# Mutating a minibinder against dTDP-4-dehydrorhamnose 3,5-epimerase

The target is dTDP-4-dehydrorhamnose 3,5-epimerase from Alphaproteobacteria.

Target sequence: MISIDDFVADKPWHDDTTAFEELTVPDQIAGVRLQRIVTHGDNRGDLSVLMSSHYGEIAPIPHVYLVGAAPGSIRAWVFHKHQDDRLAYTQGQFRVALYDIRPDSPTSGGLNILEVGSANKILLTIPPFVAHGVQNRGAETASFVNMPTRAYDPSRPDKARLRADHPDMPACFD

Starting binder sequence: MRKYSAKEKLEIFKELLEEHFGDEIDEVSDEEKRELLSNFFGIDPDDPYDDGISVEEMARDFKVLKRLGASFVRFILRRR

Every structure and every effect on binding described here is computed, not measured in an experiment.

## 1. Phe72Asn/Arg78Tyr

This pair of mutations is predicted to be deleterious. It removes an aromatic ring from the binder's fourth helix and a positive charge from the loop that follows. Neither the starting binder nor the variant can be placed reliably on the target, so contacts cannot explain the result. The starting design remains the parent sequence.

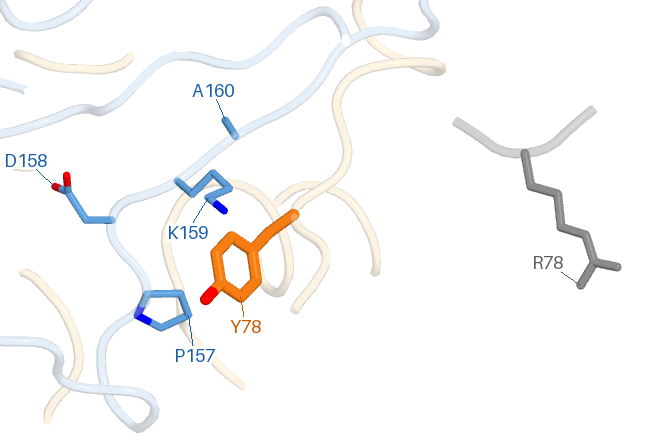
Arg78Tyr near target Pro157, Asp158, Lys159 and Ala160, with the old binder overlaid on the new pose, the old side chain gray, the new one orange and target residues blue. Here and below, any dashes link polar atoms that lie close in one sampled model; some don't hold up in repeat predictions, and the text doesn't count them.

## 2. Arg60Glu

Reversing this charge in the third helix is predicted to be neutral. The binding mode stays uncertain with either residue, and Arg60 is kept.

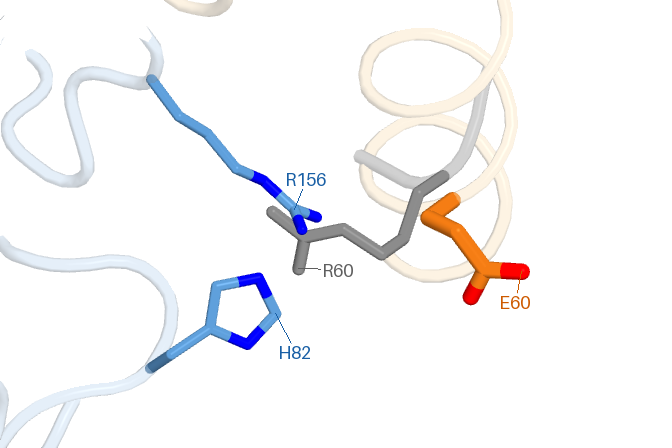
Arg60Glu with target His82 and Arg156.

## 3. Asn39His

The Asn39His variant is inferior by the score. An imidazole ring replaces a smaller amide in the second helix, but there is no dependable model of the complex to show why that matters. The parent sequence is unchanged.

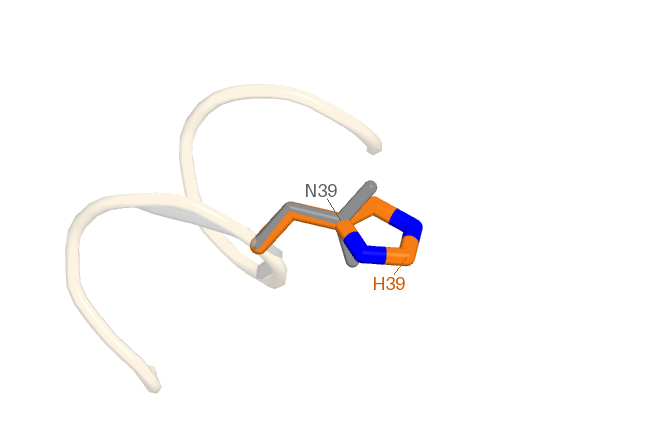
Asn39His, with the old binder overlaid on the new pose and no target residue near enough to draw.

## 4. Arg79Trp

With Arg79Trp, the binder is predicted to bind worse. A flexible, charged side chain in the C-terminal loop becomes a bulky aromatic one. Placement on the target is still unresolved, leaving the cause unknown, and the mutation is dropped.

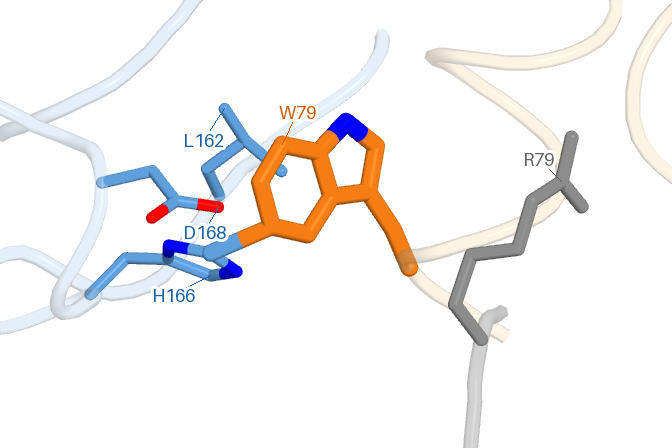
Arg79Trp near target Leu162, His166 and Asp168, with the old binder overlaid on the new pose.

## 5. Phe40Asp

Phe40Asp is predicted to destabilize the complex. Putting a short carboxylate in the second helix gives up hydrophobic surface and may weaken the helix, though no trustworthy contacts support either explanation. Phe40 stays.

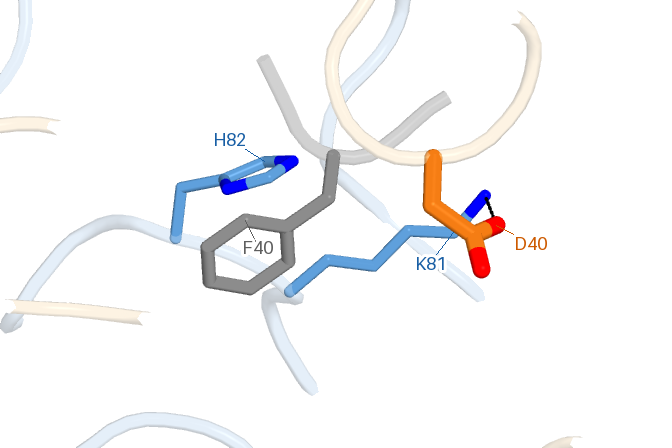
Phe40Asp near target Lys81 and His82, with the old binder overlaid on the new pose.

## 6. Leu68Ile/Phe72Asp/Arg79Ala

Together these mutations are inferior by the score and are discarded. They add β-branching in the third helix, replace a ring with an acid in the fourth and shorten a loop side chain. Both variants lacking Phe72 fare poorly, but each carries other mutations and neither docks convincingly, so no single position can be blamed.

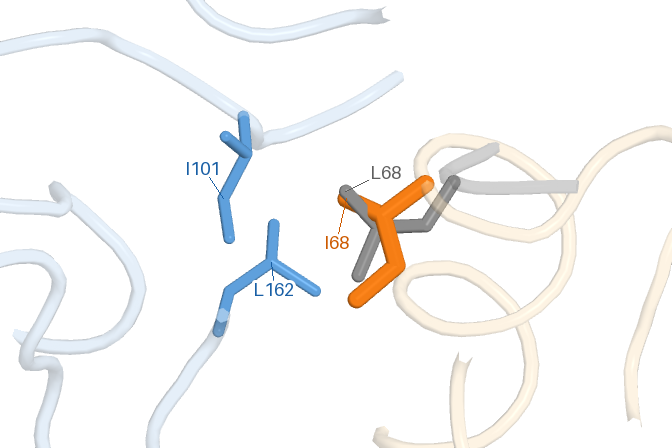
Leu68Ile near target Ile101 and Leu162, with the old binder overlaid on the new pose.

## 7. Ser38Asn

Ser38Asn leaves the score essentially unchanged. Exchanging one small polar residue for another in the second helix does not settle the binding mode, and the starting design is still the parent sequence.

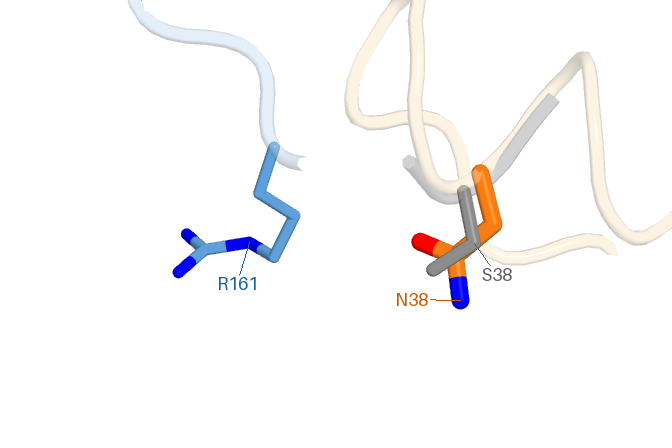
Ser38Asn with target Arg161.

## 8. Glu57Asp/Arg60Ile/Val64Ile

This combination in the third helix is predicted to be beneficial and becomes the parent sequence. The binder now takes up a well-defined position. Its Asp57 lies against target Arg156 and forms a salt bridge with it, Ile60 only grazes that arginine, and Ile64 rests against target Phe129.

An acid suits the arginine, and isoleucine offers the phenyl ring more nonpolar surface than valine. Losing Arg60 might also ease repulsion from target Arg156, but the neutral Arg60Glu result suggests that this alone is insufficient. The credit belongs to the mutations as a group.

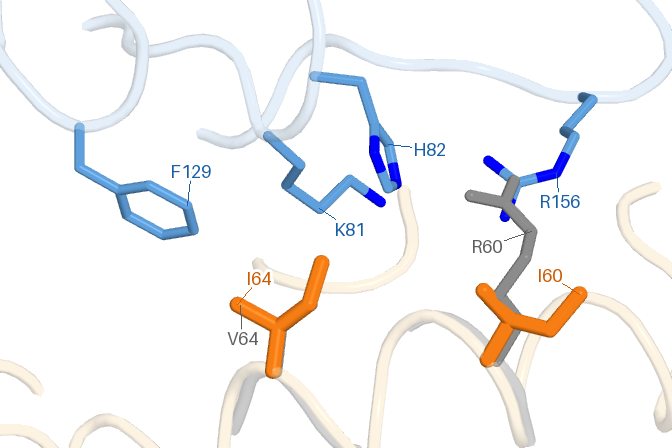
Val64Ile and Arg60Ile with target Lys81, His82, Phe129 and Arg156.

## 9. Ile53Met

Ile53Met is predicted to stabilize the complex and is carried forward. Both side chains reach from a binder loop to target Pro157, and the longer, more flexible methionine may fit the proline ring more comfortably. Elsewhere, binder Asn39 gains contact with target Arg161 while binder Phe72 loses touch with target Pro103, so the benefit may not be purely local.

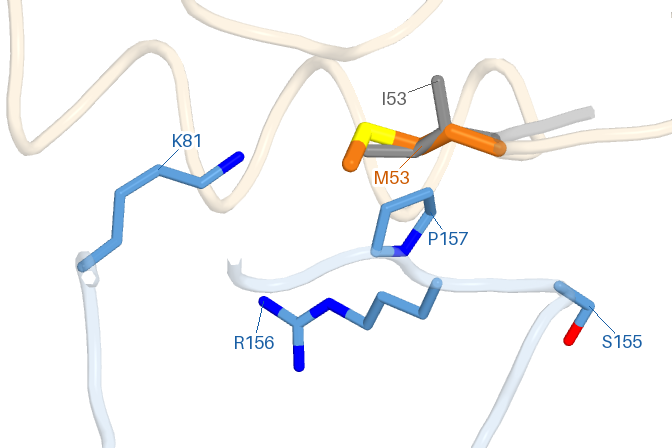
Ile53Met with target Lys81, Ser155, Arg156 and Pro157.

## 10. Phe40Tyr/Ala70Pro

The double mutant is superior by the score and takes over as the parent sequence. Like the phenylalanine before it, Tyr40 sits against target Phe79, Lys81 and Phe129, with a backbone hydrogen bond to Lys81. An aromatic ring suits these phenyl groups and the lysine's aliphatic stem.

Position 70, in the fourth helix, makes no persistent target contact as alanine or proline. The unchanged contacts do not explain the gain, and this variant cannot separate the two mutations.

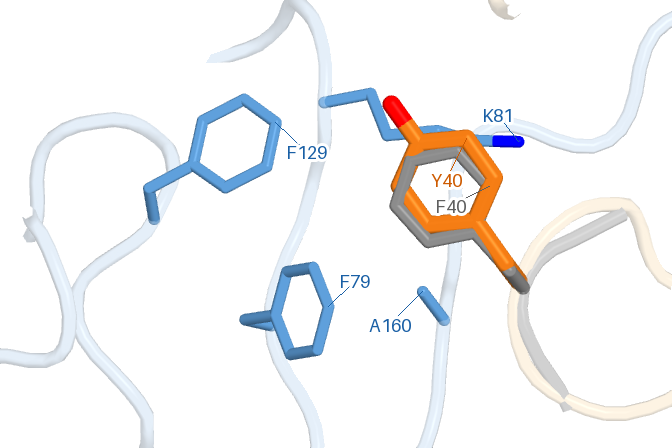
Phe40Tyr with target Phe79, Lys81, Phe129 and Ala160.

## 11. Phe75Tyr

Phe75Tyr is predicted to be strongly deleterious. In the parent sequence, Phe75 of the fourth helix nestles among target Ile101, Leu162, His166 and Asp168, with a backbone hydrogen bond to His166. With tyrosine, the binder no longer has a reliable placement. The pocket probably lacks room for a hydroxyl or cannot compensate for burying it. Phe75 is retained.

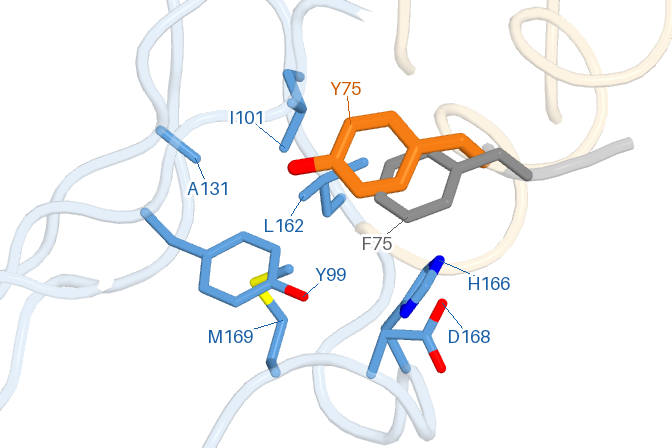
Phe75Tyr among target Tyr99, Ile101, Leu162, His166, Asp168 and Met169, with the variant overlaid on the earlier pose.

## 12. Leu77Gln/Arg78Gln

This variant is predicted to bind far worse and is set aside. Binder Leu77, in the fourth helix, only brushes target Arg163. Binder Arg78, in the following loop, lies along target His166 and Pro167, forms a salt bridge with Asp168 and makes a backbone hydrogen bond to Arg163.

The defined binding mode disappears with the glutamines. Loss of the salt bridge is a plausible cause, since glutamine is uncharged, but Leu77 may also support the binder's fold, and neither mutation is tested alone.

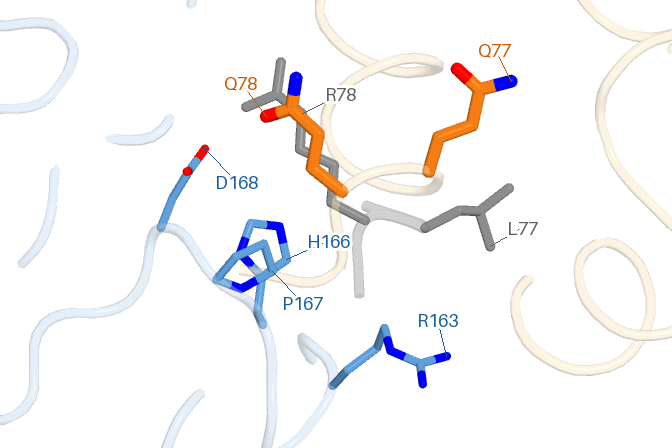
Arg78Gln and Leu77Gln near target Arg163, His166, Pro167 and Asp168, with the variant overlaid on the earlier pose.

## 13. Glu35Leu

The predicted effect of Glu35Leu is neutral. In the second helix, a salt bridge to target Arg163 gives way to nonpolar contact with the same residue, while binder Arg80 gains a main-chain hydrogen bond with target Asp165. These gains may offset the lost charge pair. The parent sequence keeps Glu35.

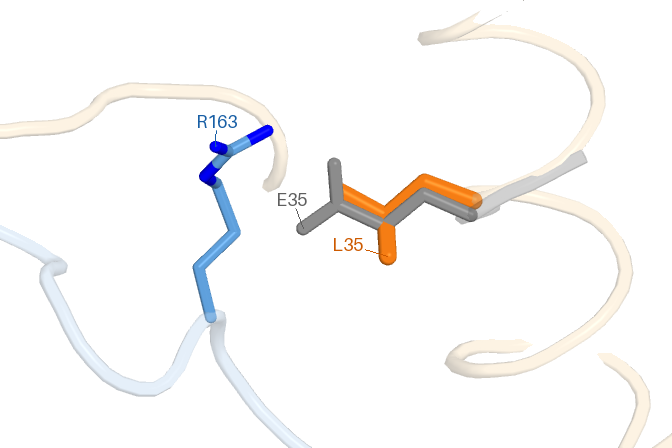
Glu35Leu with target Arg163.

## 14. Ile76Leu

Ile76Leu is predicted to bind better and enters the parent sequence. In the fourth helix, isoleucine only skims target Leu162, Arg163 and His166, whereas leucine settles against target Phe79. Binder Phe72 also regains target Pro103, and binder Arg80 forms a main-chain hydrogen bond with target Asp165. Leucine branches farther from the backbone and favors helices more, which may seat this whole segment better.

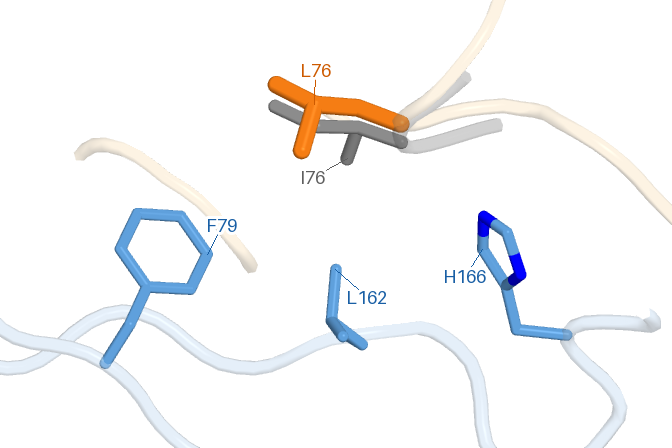
Ile76Leu with target Phe79, Leu162 and His166.

## 15. Tyr40Phe

Restoring phenylalanine is inferior by the score, so Tyr40 stays. The contacts with target Phe79, Lys81 and Phe129 persist, but the backbone hydrogen bonds from binder Arg78 to target Arg163 and from binder Arg80 to target Asp165 disappear. The reversion shows that tyrosine contributes in this background, although the local contacts do not reveal how its hydroxyl helps.

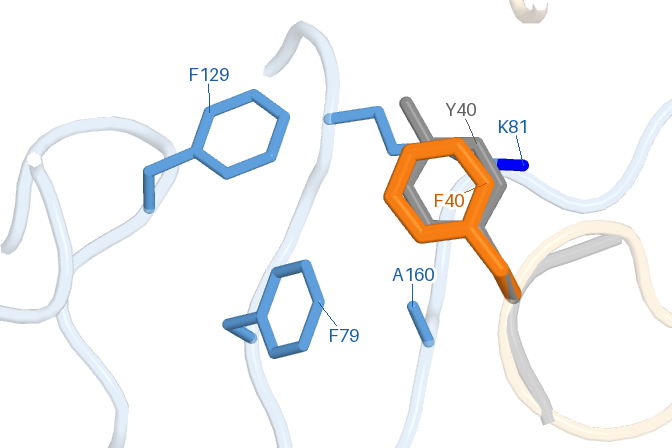
Tyr40Phe with target Phe79, Lys81, Phe129 and Ala160.

## 16. Asp61Val

Asp61Val is predicted to destabilize the complex severely. From the third helix, Asp61 rests against target Lys81, forms salt bridges with Lys81 and Arg156, and hydrogen-bonds to His82. Valine can supply neither the charge nor the hydrogen bond, which probably explains why the binder's placement becomes uncertain. The mutation is rejected.

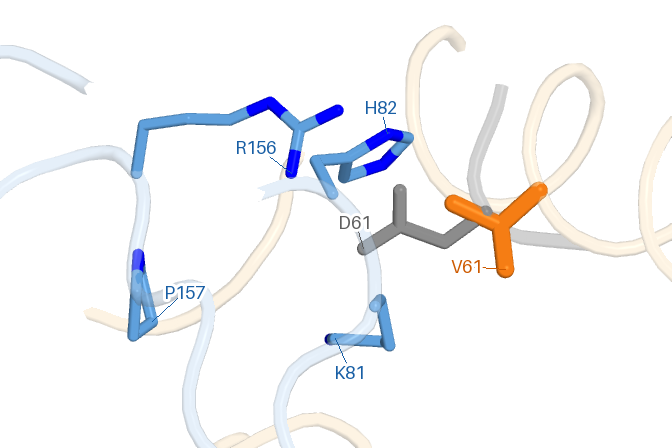
Asp61Val near target Lys81, His82, Arg156 and Pro157, with the variant overlaid on the earlier pose.

## The resulting design

The best design overall is variant 14, which carries Phe40Tyr/Ile53Met/Glu57Asp/Arg60Ile/Val64Ile/Ala70Pro/Ile76Leu. It is predicted to bind far better than the starting design, and its interface is modelled with confidence.

Final binder sequence: MRKYSAKEKLEIFKELLEEHFGDEIDEVSDEEKRELLSNYFGIDPDDPYDDGMSVEDMAIDFKILKRLGPSFVRFLLRRR

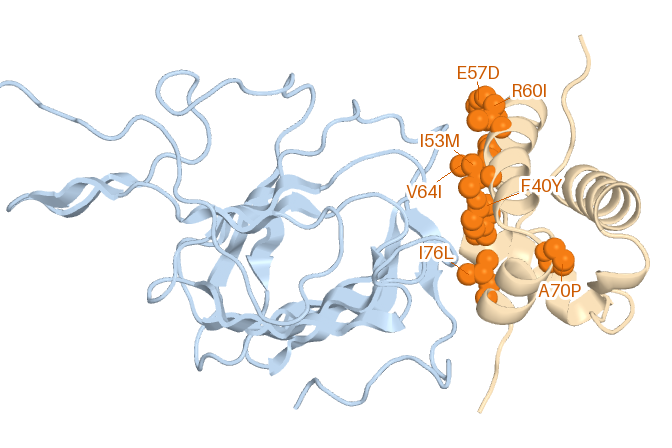
The final complex, with the target pale blue, the binder pale orange and side chains that differ from the start as orange spheres.

## What the predictions favor for this target

The predictions favor acids facing the target's basic patch: binder Asp61 for Lys81, His82 and Arg156, and binder Asp57 for Arg156. Target Asp168 is matched by the opposite charge, binder Arg78. Opposite target Arg163, position 35 accepts either glutamate or leucine.

Hydrophobic side chains carry much of the remaining modelled interface. Binder Tyr40 and Leu76 cover target Phe79, while Tyr40, Ile64, Leu68 and Phe72 gather around target Phe129. Binder Leu68 and Phe72 also meet target Pro103, Phe75 sits by target Ile101 and His166, and Met53 reaches target Pro157. Main-chain hydrogen bonds join binder Asn39 to target Arg161 and binder Arg80 to target Asp165.

The mutations to avoid most, by these predictions, are Asp61Val, Phe75Tyr and the Leu77Gln/Arg78Gln pair. Similar side chains are not interchangeable here: leucine is favored over isoleucine at 76, and the hydroxyl favored on the ring at 40 is strongly disfavored at 75.